Tuning a nanobody against isochorismate-pyruvate lyase

The surface this nanobody covers on Ruminiclostridium isochorismate-pyruvate lyase is mostly helical and rich in aspartate and glutamate, with a few hydrophobic side chains among them. All the structures and changes in binding here come from computation, not measurement.

Target sequence: MKEELEAVRAEIDNIDNIIVDSLVKRINCVLKVVKYKTSEEDVIGCDRVKIVLDKVRNKAIEAGGHEEMIVEIYKQIIDVLTDMQLEILRSRNE

Starting nanobody: QVQLVESGGGLVQAEGSLRLSCLVSGDLFSDSWMGWYRQAPGKQREFVARISSTGRTAYADSVRGRFTISKDNSKKTLYLQMGSLQPEDTAVYYCRLFYGDGYWGQGTQVTVSS

Predicted complex (target, then binder):
């Protein structure tokens, strides 16, 4: 029981290495993309957000489910990175 | 389709407080980024505060610590609590909802006398 819990926690730690690495790479890509955006509407990008959320939903379905939880998590990722981009845009226009 | 109606503006003395409201009709309120902007006579419209679709907030430096943006999803209402008001806060205040090209309210006048 205790040994099984510790083994699962170790597996989670390994998975977290992959998640964190990928998130850092995603953030760096967003920093490149924001250079091409000139308005708050470009940054918020409602149409693009819908496309991304639809894609990650389908990826979750193909990966074995939990698609509604994955979409919920991605909404947060997108909002945090959108907020970062809006601050960059505002500082650029000041 | 979507309408934004501001209220709560008026005349107030310096150091006073006001609470602006923005009532949103339609289904976009809960999932949309929203914000407050203002325009003083002869000036460009400027950012005041925003709230993200997940509740994250940001403020212009000029209002930081004095103004608070919030949402009440059950009432479909965006708020701006304005404290420590100064004459330079005098402007027409606009509610904004970010969907497509964006939706704007008609504006509500805030006048701060010395």
């Amino acid at each position: 029981m205790k040994e099984e819990l510790e083994a699962v926690r170790a597996e989670i730690d390994n998975i977290d290495n992959i998640i964190v690495d990928s998130l850092v790479k995603r953030i760096n890509c967003v920093l490149k993309v924001v250079k091409y955006k000139t308005s708050e509407e470009d940054v918020i990008g409602c149409d693009r957000v819908k496309i991304v959320l639809d894609k990650v939903r389908n990826k979750a379905i193909e990966a074995g489910g939990h698609e509604e939880m994955i979409v919920e998590i991605y909404k947060q990722i997108i909002d945090v990175l959108t907020d970062m981009q809006l601050e960059i845009l505002r500082s650029r226009n000041e | 389709q979507v309408q934004l109606v501001e209220s709560g503006g008026g005349l107030v003395q310096a150091e006073g407080s006001l609470r602006l409201s923005c009532l949103v009709s339609g289904d976009l309120f809960s999932d949309s980024w929203m914000g407050w902007y203002r325009q003083a006579p002869g000036k460009q419209r400027e950012f005041v505060a925003r709230i993200s679709s997940t509740g994250r907030t940001a403020y212009a430096d000029s209002v930081r610590g004095r103004f608070t943006i919030s949402k009440d999803n059950s009432k479909k209402t965006l708020y701006l609590q304005m404290g420590s008001l100064q004459p330079e806060d005098t402007a027409v205040y606009y509610c904004r909802l970010f969907y497509g090209d964006g939706y704007w309210g008609q504006g509500t006048q805030v006048t701060v006398s010395s």

Numbering is sequential along each chain and follows no antibody scheme. Every substitution is in the binder, and each mutant is built on and compared with the best design so far, the incumbent.

The first mutant combines S52T in CDR2 with R96Y in CDR3. S52 only grazes target D79, while R96 forms salt bridges with target E40 and E41. Assuming the binder acquires both, the complex is predicted to be less stable, so the starting design stays. No reliable pose emerges, but losing a positive charge beside two glutamates is a plausible cost.

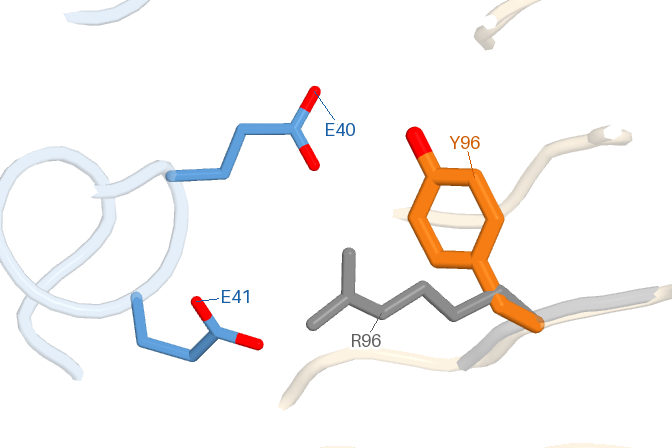
R96Y laid onto the incumbent's pose by target E40 and E41, with the old side chain gray, the new one orange and target residues blue. Here and below, any dashes link polar atoms that lie close in one sampled model; only those that persist from model to model count as bonds in the text.

Next come W33H in CDR1 and S53E in CDR2. W33 lies against target I44, D79, T82, D83 and L86, and S53 hydrogen-bonds to D79. Grafting these onto the incumbent loosens its predicted grip. The mutant's placement is uncertain, though histidine would cover less surface than tryptophan, and glutamate could repel D79.

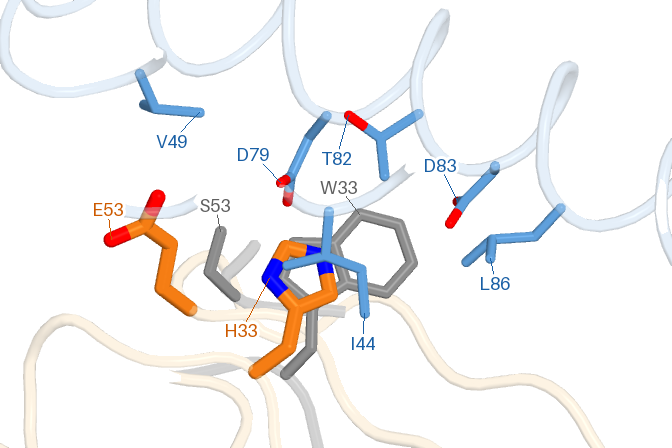
W33H and S53E with target I44, D79, T82, D83 and L86.

F98A and D101N both fall in CDR3, where F98 rests on target E40 and I44 and D101 hardly reaches E41. Predicted binding afterward: reduced. There is no trustworthy pose to inspect, but alanine may leave the hydrophobic I44 poorly covered.

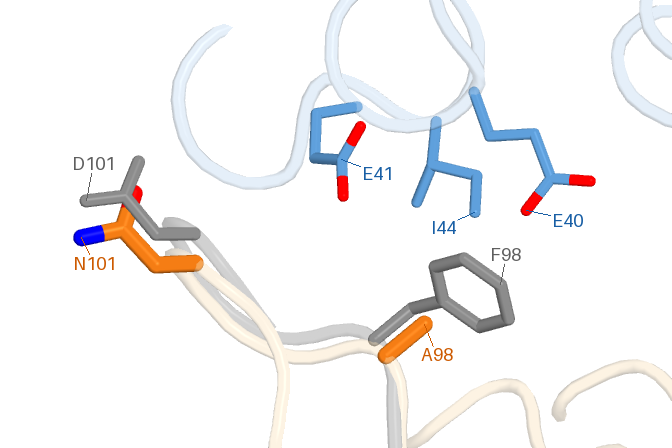
F98A and D101N near target E40, E41 and I44.

In CDR2, R50S is paired with A58I. R50 makes salt bridges with target D83 and E87 and leans on L86, although it also sits near the target's positive R90. A58 just brushes E87. With this pair, the complex is expected to be less stable. The new contacts are unresolved; the salt bridges may be worth more than any relief from repulsion.

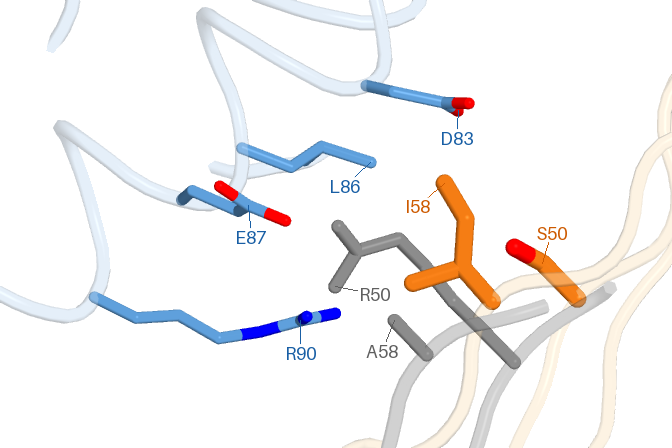
R50S and A58I with target D83, L86, E87 and R90.

F98L and G100Q replace the CDR3 ring over target E40 and I44 and a glycine that skims E41 and C46. Adding them leaves the modelled grip about the same, and the incumbent stays. L98 keeps the I44 contact but not E40, Q100 makes only glancing contacts, and binder Y99 settles against target C46. Binder R64 also comes near the like-charged target R90. An aliphatic side chain seems tolerable at 98, though gains and losses may be cancelling.

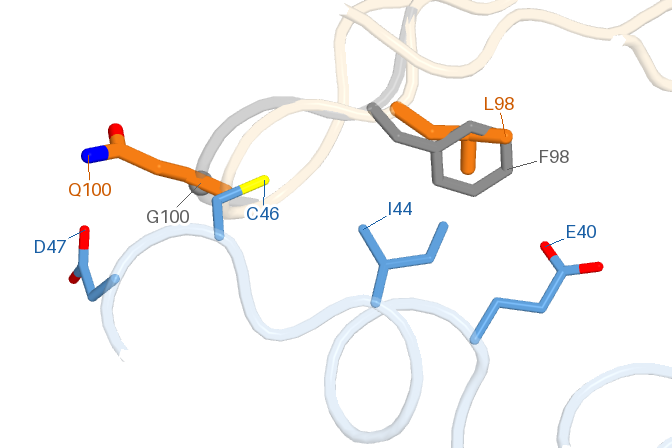
F98L and G100Q with target E40, I44, C46 and D47.

T54M in CDR2 comes with F98V in CDR3. T54 touches target Q76 and hydrogen-bonds to D79 through both backbone and side chain, while F98 covers E40 and I44. Predicted binding after the pair: greatly improved, making this the incumbent.

M54 stretches across target K75, Q76 and D79, and V98 sits against E41 and I44. Elsewhere in the binder, R56 moves its salt bridge from target D83 to D79 and Y99 gains contact with C46, while S53 loses its bond to D79 and Y37 its packing against E40. Flexible methionine probably suits the carbon stems of these polar helix residues, and compact valine may let CDR3 seat better. Neither can be credited alone.

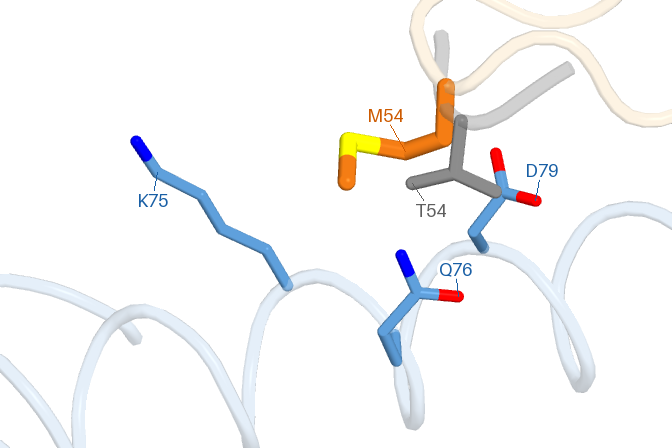
T54M beside target K75, Q76 and D79.

R56Y and R96S replace two arginines. In CDR2, R56 pairs with target D79 and lies along V80 and D83; in CDR3, R96 pairs with E40 and E41. If the binder takes both, the computed complex is far less stable. No dependable pose results, but stripping two positive charges from an acidic interface is the likely problem.

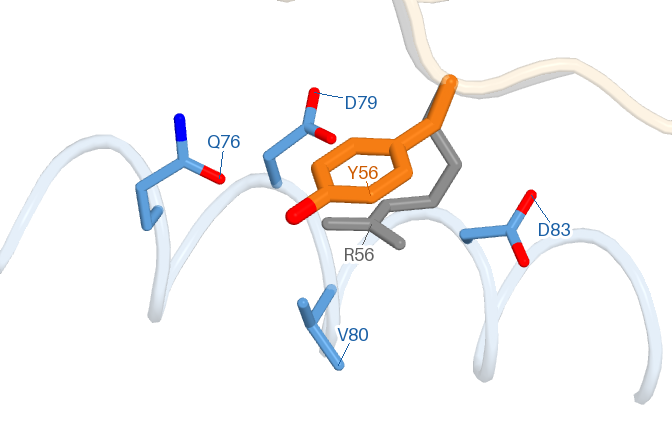
R56Y laid onto the incumbent's pose, with target Q76, D79, V80 and D83.

S53R in CDR2 and G102L in CDR3 change small residues that lightly touch target D79 and E41, respectively. Putting them on the incumbent greatly loosens its predicted grip. R53 finds no salt bridge. L102 presses against E41, but binder R96 and V98 lose their contacts with that glutamate, and Y99 leaves target C46. Leucine appears to displace better partners.

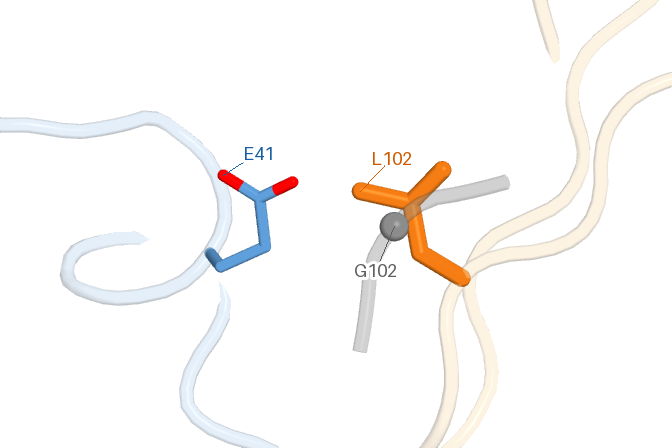
G102L next to target E41.

Y99H and G100Q are neighbours in CDR3. Y99 lies against target C46 and hydrogen-bonds to target K50, while G100 scarcely meets E41 and C46. Computed binding with both: improved, and both are carried forward. H99 stays against C46 and adds a backbone-to-backbone hydrogen bond with it. Q100 rests on target G45 and D47 and bonds to the backbone of C46 and D47. Fastening this target loop probably explains the gain. The same glutamine hardly engaged alongside F98L, so its value seems to depend on its surroundings.

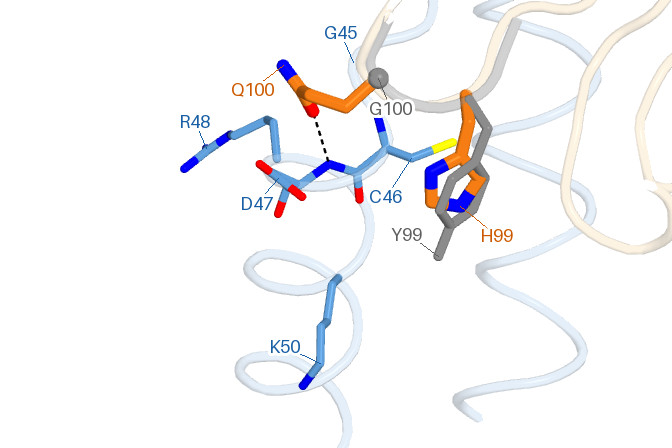
Y99H and G100Q with target G45, C46, D47, R48 and K50.

R50S now appears with Q100G. R50 holds target D83 and E87 through salt bridges, and Q100 holds the loop from G45 to D47. Given these substitutions, the complex is predicted to be much less stable. S50 and G100 make only marginal contacts, and binder W33 comes away from target D79, T82 and D83. New contacts from binder Y37 and R56 apparently cannot make up for losses on both the helix and the loop.

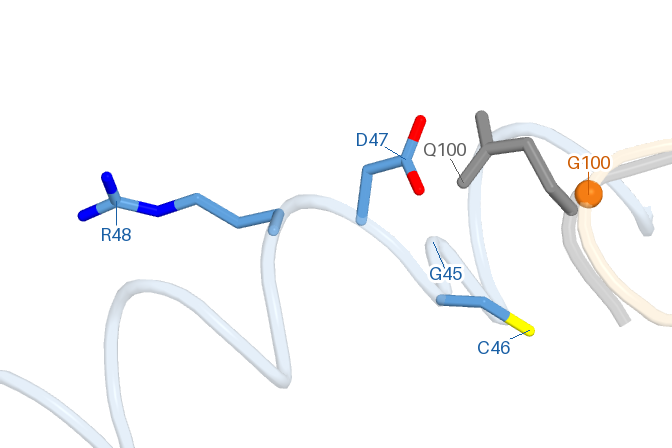
Q100G beside target G45, C46, D47 and R48.

V98A and Q100N shorten two CDR3 side chains, the valine on target E41 and I44 and the glutamine on the target loop. Grafting them in sharply weakens the modelled grip. N100 still bonds to the backbone of C46 and D47 and even adds a bond to D47, though it no longer covers G45. A98 hardly reaches I44. Lost packing at 98 looks the likelier cause, consistent with the F98A mutant, but it is not isolated.

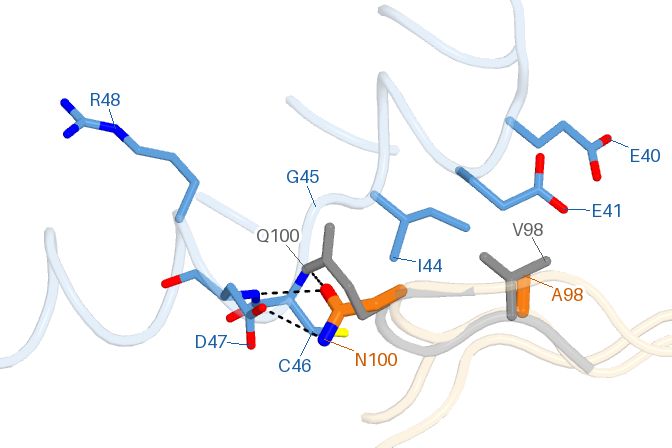
V98A and Q100N with target E41, I44, G45, C46 and D47.

M54S and V98G alter the CDR2 methionine lying across target K75, Q76 and D79 and the CDR3 valine on E41 and I44. Expected binding afterward: greatly reduced. The mutant cannot be placed with confidence, but serine and glycine presumably offer too little nonpolar surface for these patches.

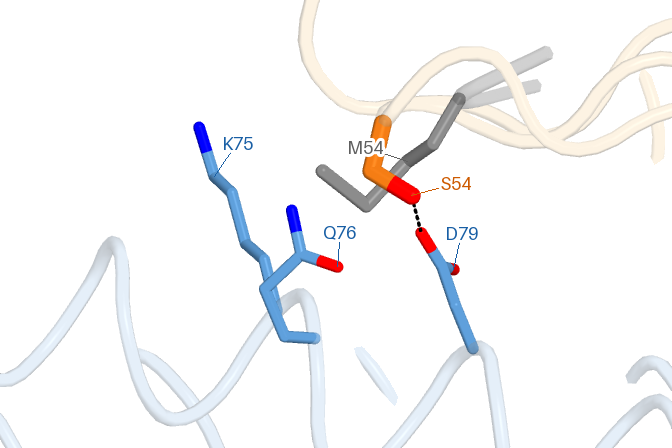
M54S with target K75, Q76 and D79.

M34L in CDR1 is paired with R96K in CDR3. M34 has no consistent target contact, and R96 bridges target E40 and E41. Once the binder acquires both, the complex is predicted to be more stable, and this mutant becomes the incumbent. K96 keeps both salt bridges and L34 stays off the target, so the contacts do not explain the gain. Lysine might fit the glutamates better, or leucine might adjust the nanobody's interior next to W33.

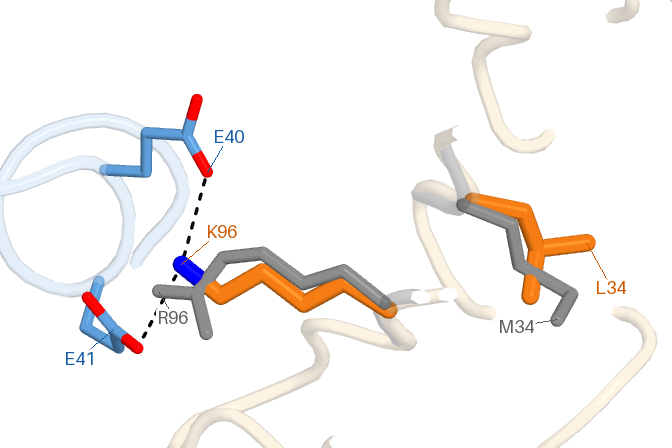
M34L and R96K, with target E40 and E41.

M54T and K96H change the methionine on target K75, Q76 and D79 and the lysine paired with E40 and E41. Introducing them loosens the incumbent's computed grip by a wide margin. T54 hydrogen-bonds to D79 but gives up K75 and Q76, while binder R56 gains a salt bridge to target D83. H96 manages only a hydrogen bond to E40. Shorter reach at 54 and a mostly neutral histidine at 96 probably both contribute.

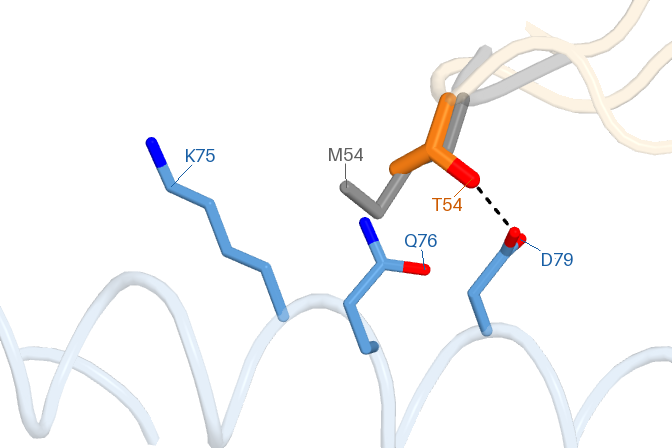
M54T alongside target K75, Q76 and D79.

Y59W in CDR2 comes with G102Y in CDR3. Y59 grazes target R90, and the backbone of G102 now hydrogen-bonds to target E41. Predicted binding with this pair: reduced. W59 remains peripheral, while Y102 trades the backbone bond for packing against E41. As with leucine, a bulky side chain here seems a poor exchange for glycine's close approach.

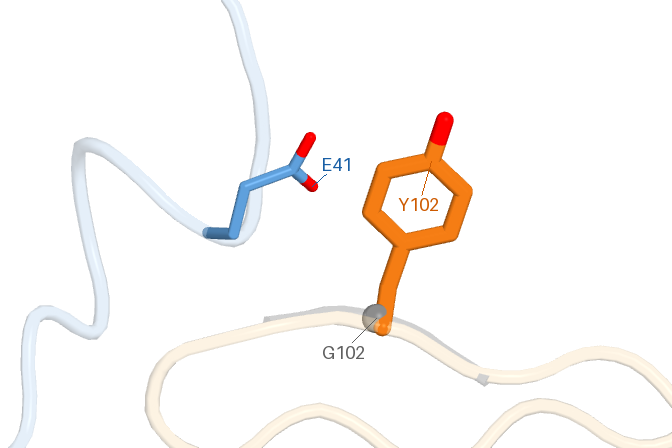
G102Y next to target E41.

M54Y and H99L replace the CDR2 methionine along target K75, Q76 and D79 and the CDR3 histidine against C46. With both in place, the complex is expected to be far less stable. No convincing pose is available. A rigid ring may not follow the helix as methionine does, and leucine may disturb the backbone pairing with the target loop.

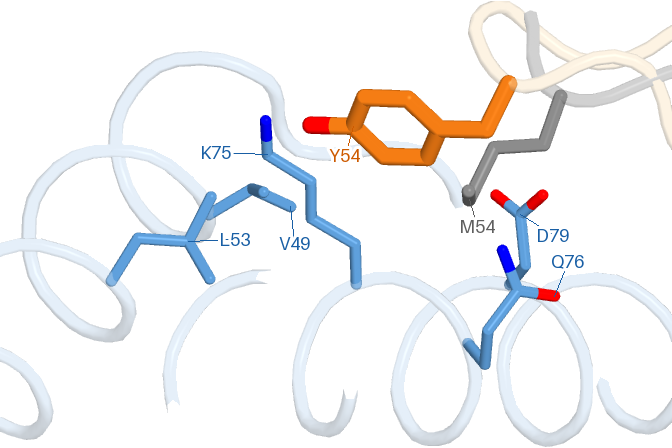
M54Y with target V49, L53, K75, Q76 and D79.

S53F and H99M change a CDR2 serine at the fringe of target D79 and the histidine whose backbone pairs with target C46. Grafting them onto the incumbent greatly weakens its predicted grip. The geometry is again uncertain, so contacts cannot settle why. Phenylalanine may crowd the helix, or methionine may support CDR3 less well.

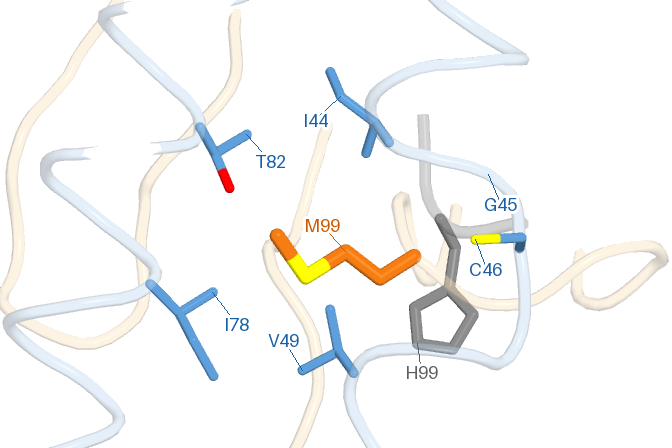
H99M with target I44, G45, C46, V49, I78 and T82.

The best design overall carries M34L, T54M, R96K, F98V, Y99H and G100Q. It is predicted to bind far better than the start, and its interface is modelled with confidence.

Final nanobody: QVQLVESGGGLVQAEGSLRLSCLVSGDLFSDSWLGWYRQAPGKQREFVARISSMGRTAYADSVRGRFTISKDNSKKTLYLQMGSLQPEDTAVYYCKLVHQDGYWGQGTQVTVSS

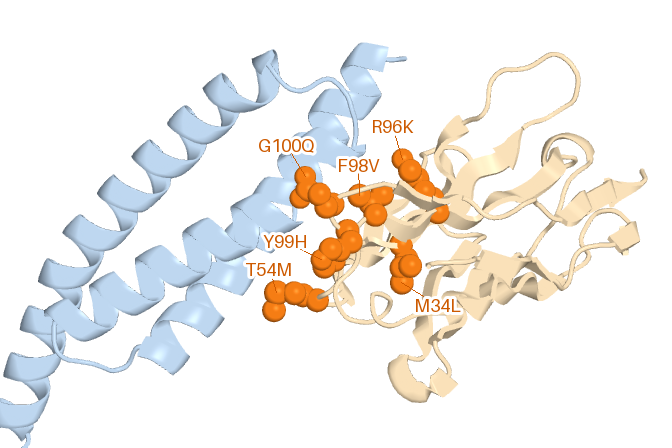
The whole final complex, with the target pale blue, the binder pale orange and side chains that differ from the start as orange spheres.

Because substitutions come in pairs, the preferences at single positions are inferences. The predictions favor positive charge facing the target's acids: binder R50 at D83 and E87, R56 at D79, and lysine or arginine at 96 for E40 and E41. They also favor well-fitted packing, with binder W33 spread between target I44 and the helix from D79 to L86, flexible M54 along K75, Q76 and D79, and compact V98 on E41 and I44. Binder H99 and Q100 supply hydrogen bonds to the target's loop backbone at C46 and D47. Around these, binder Y37 bonds to target E40, S52 bonds to D79, and F47 rests on R90.

The changes to avoid, on these predictions, are neutralizing binder positions 50, 56 or 96, shrinking W33, cutting 98 down to alanine or glycine, and putting a small polar residue or tyrosine at 54. Mutants with leucine or methionine at 99 also fare poorly, as do those with larger side chains at 53 or 102, where serine and glycine remain the favored choices.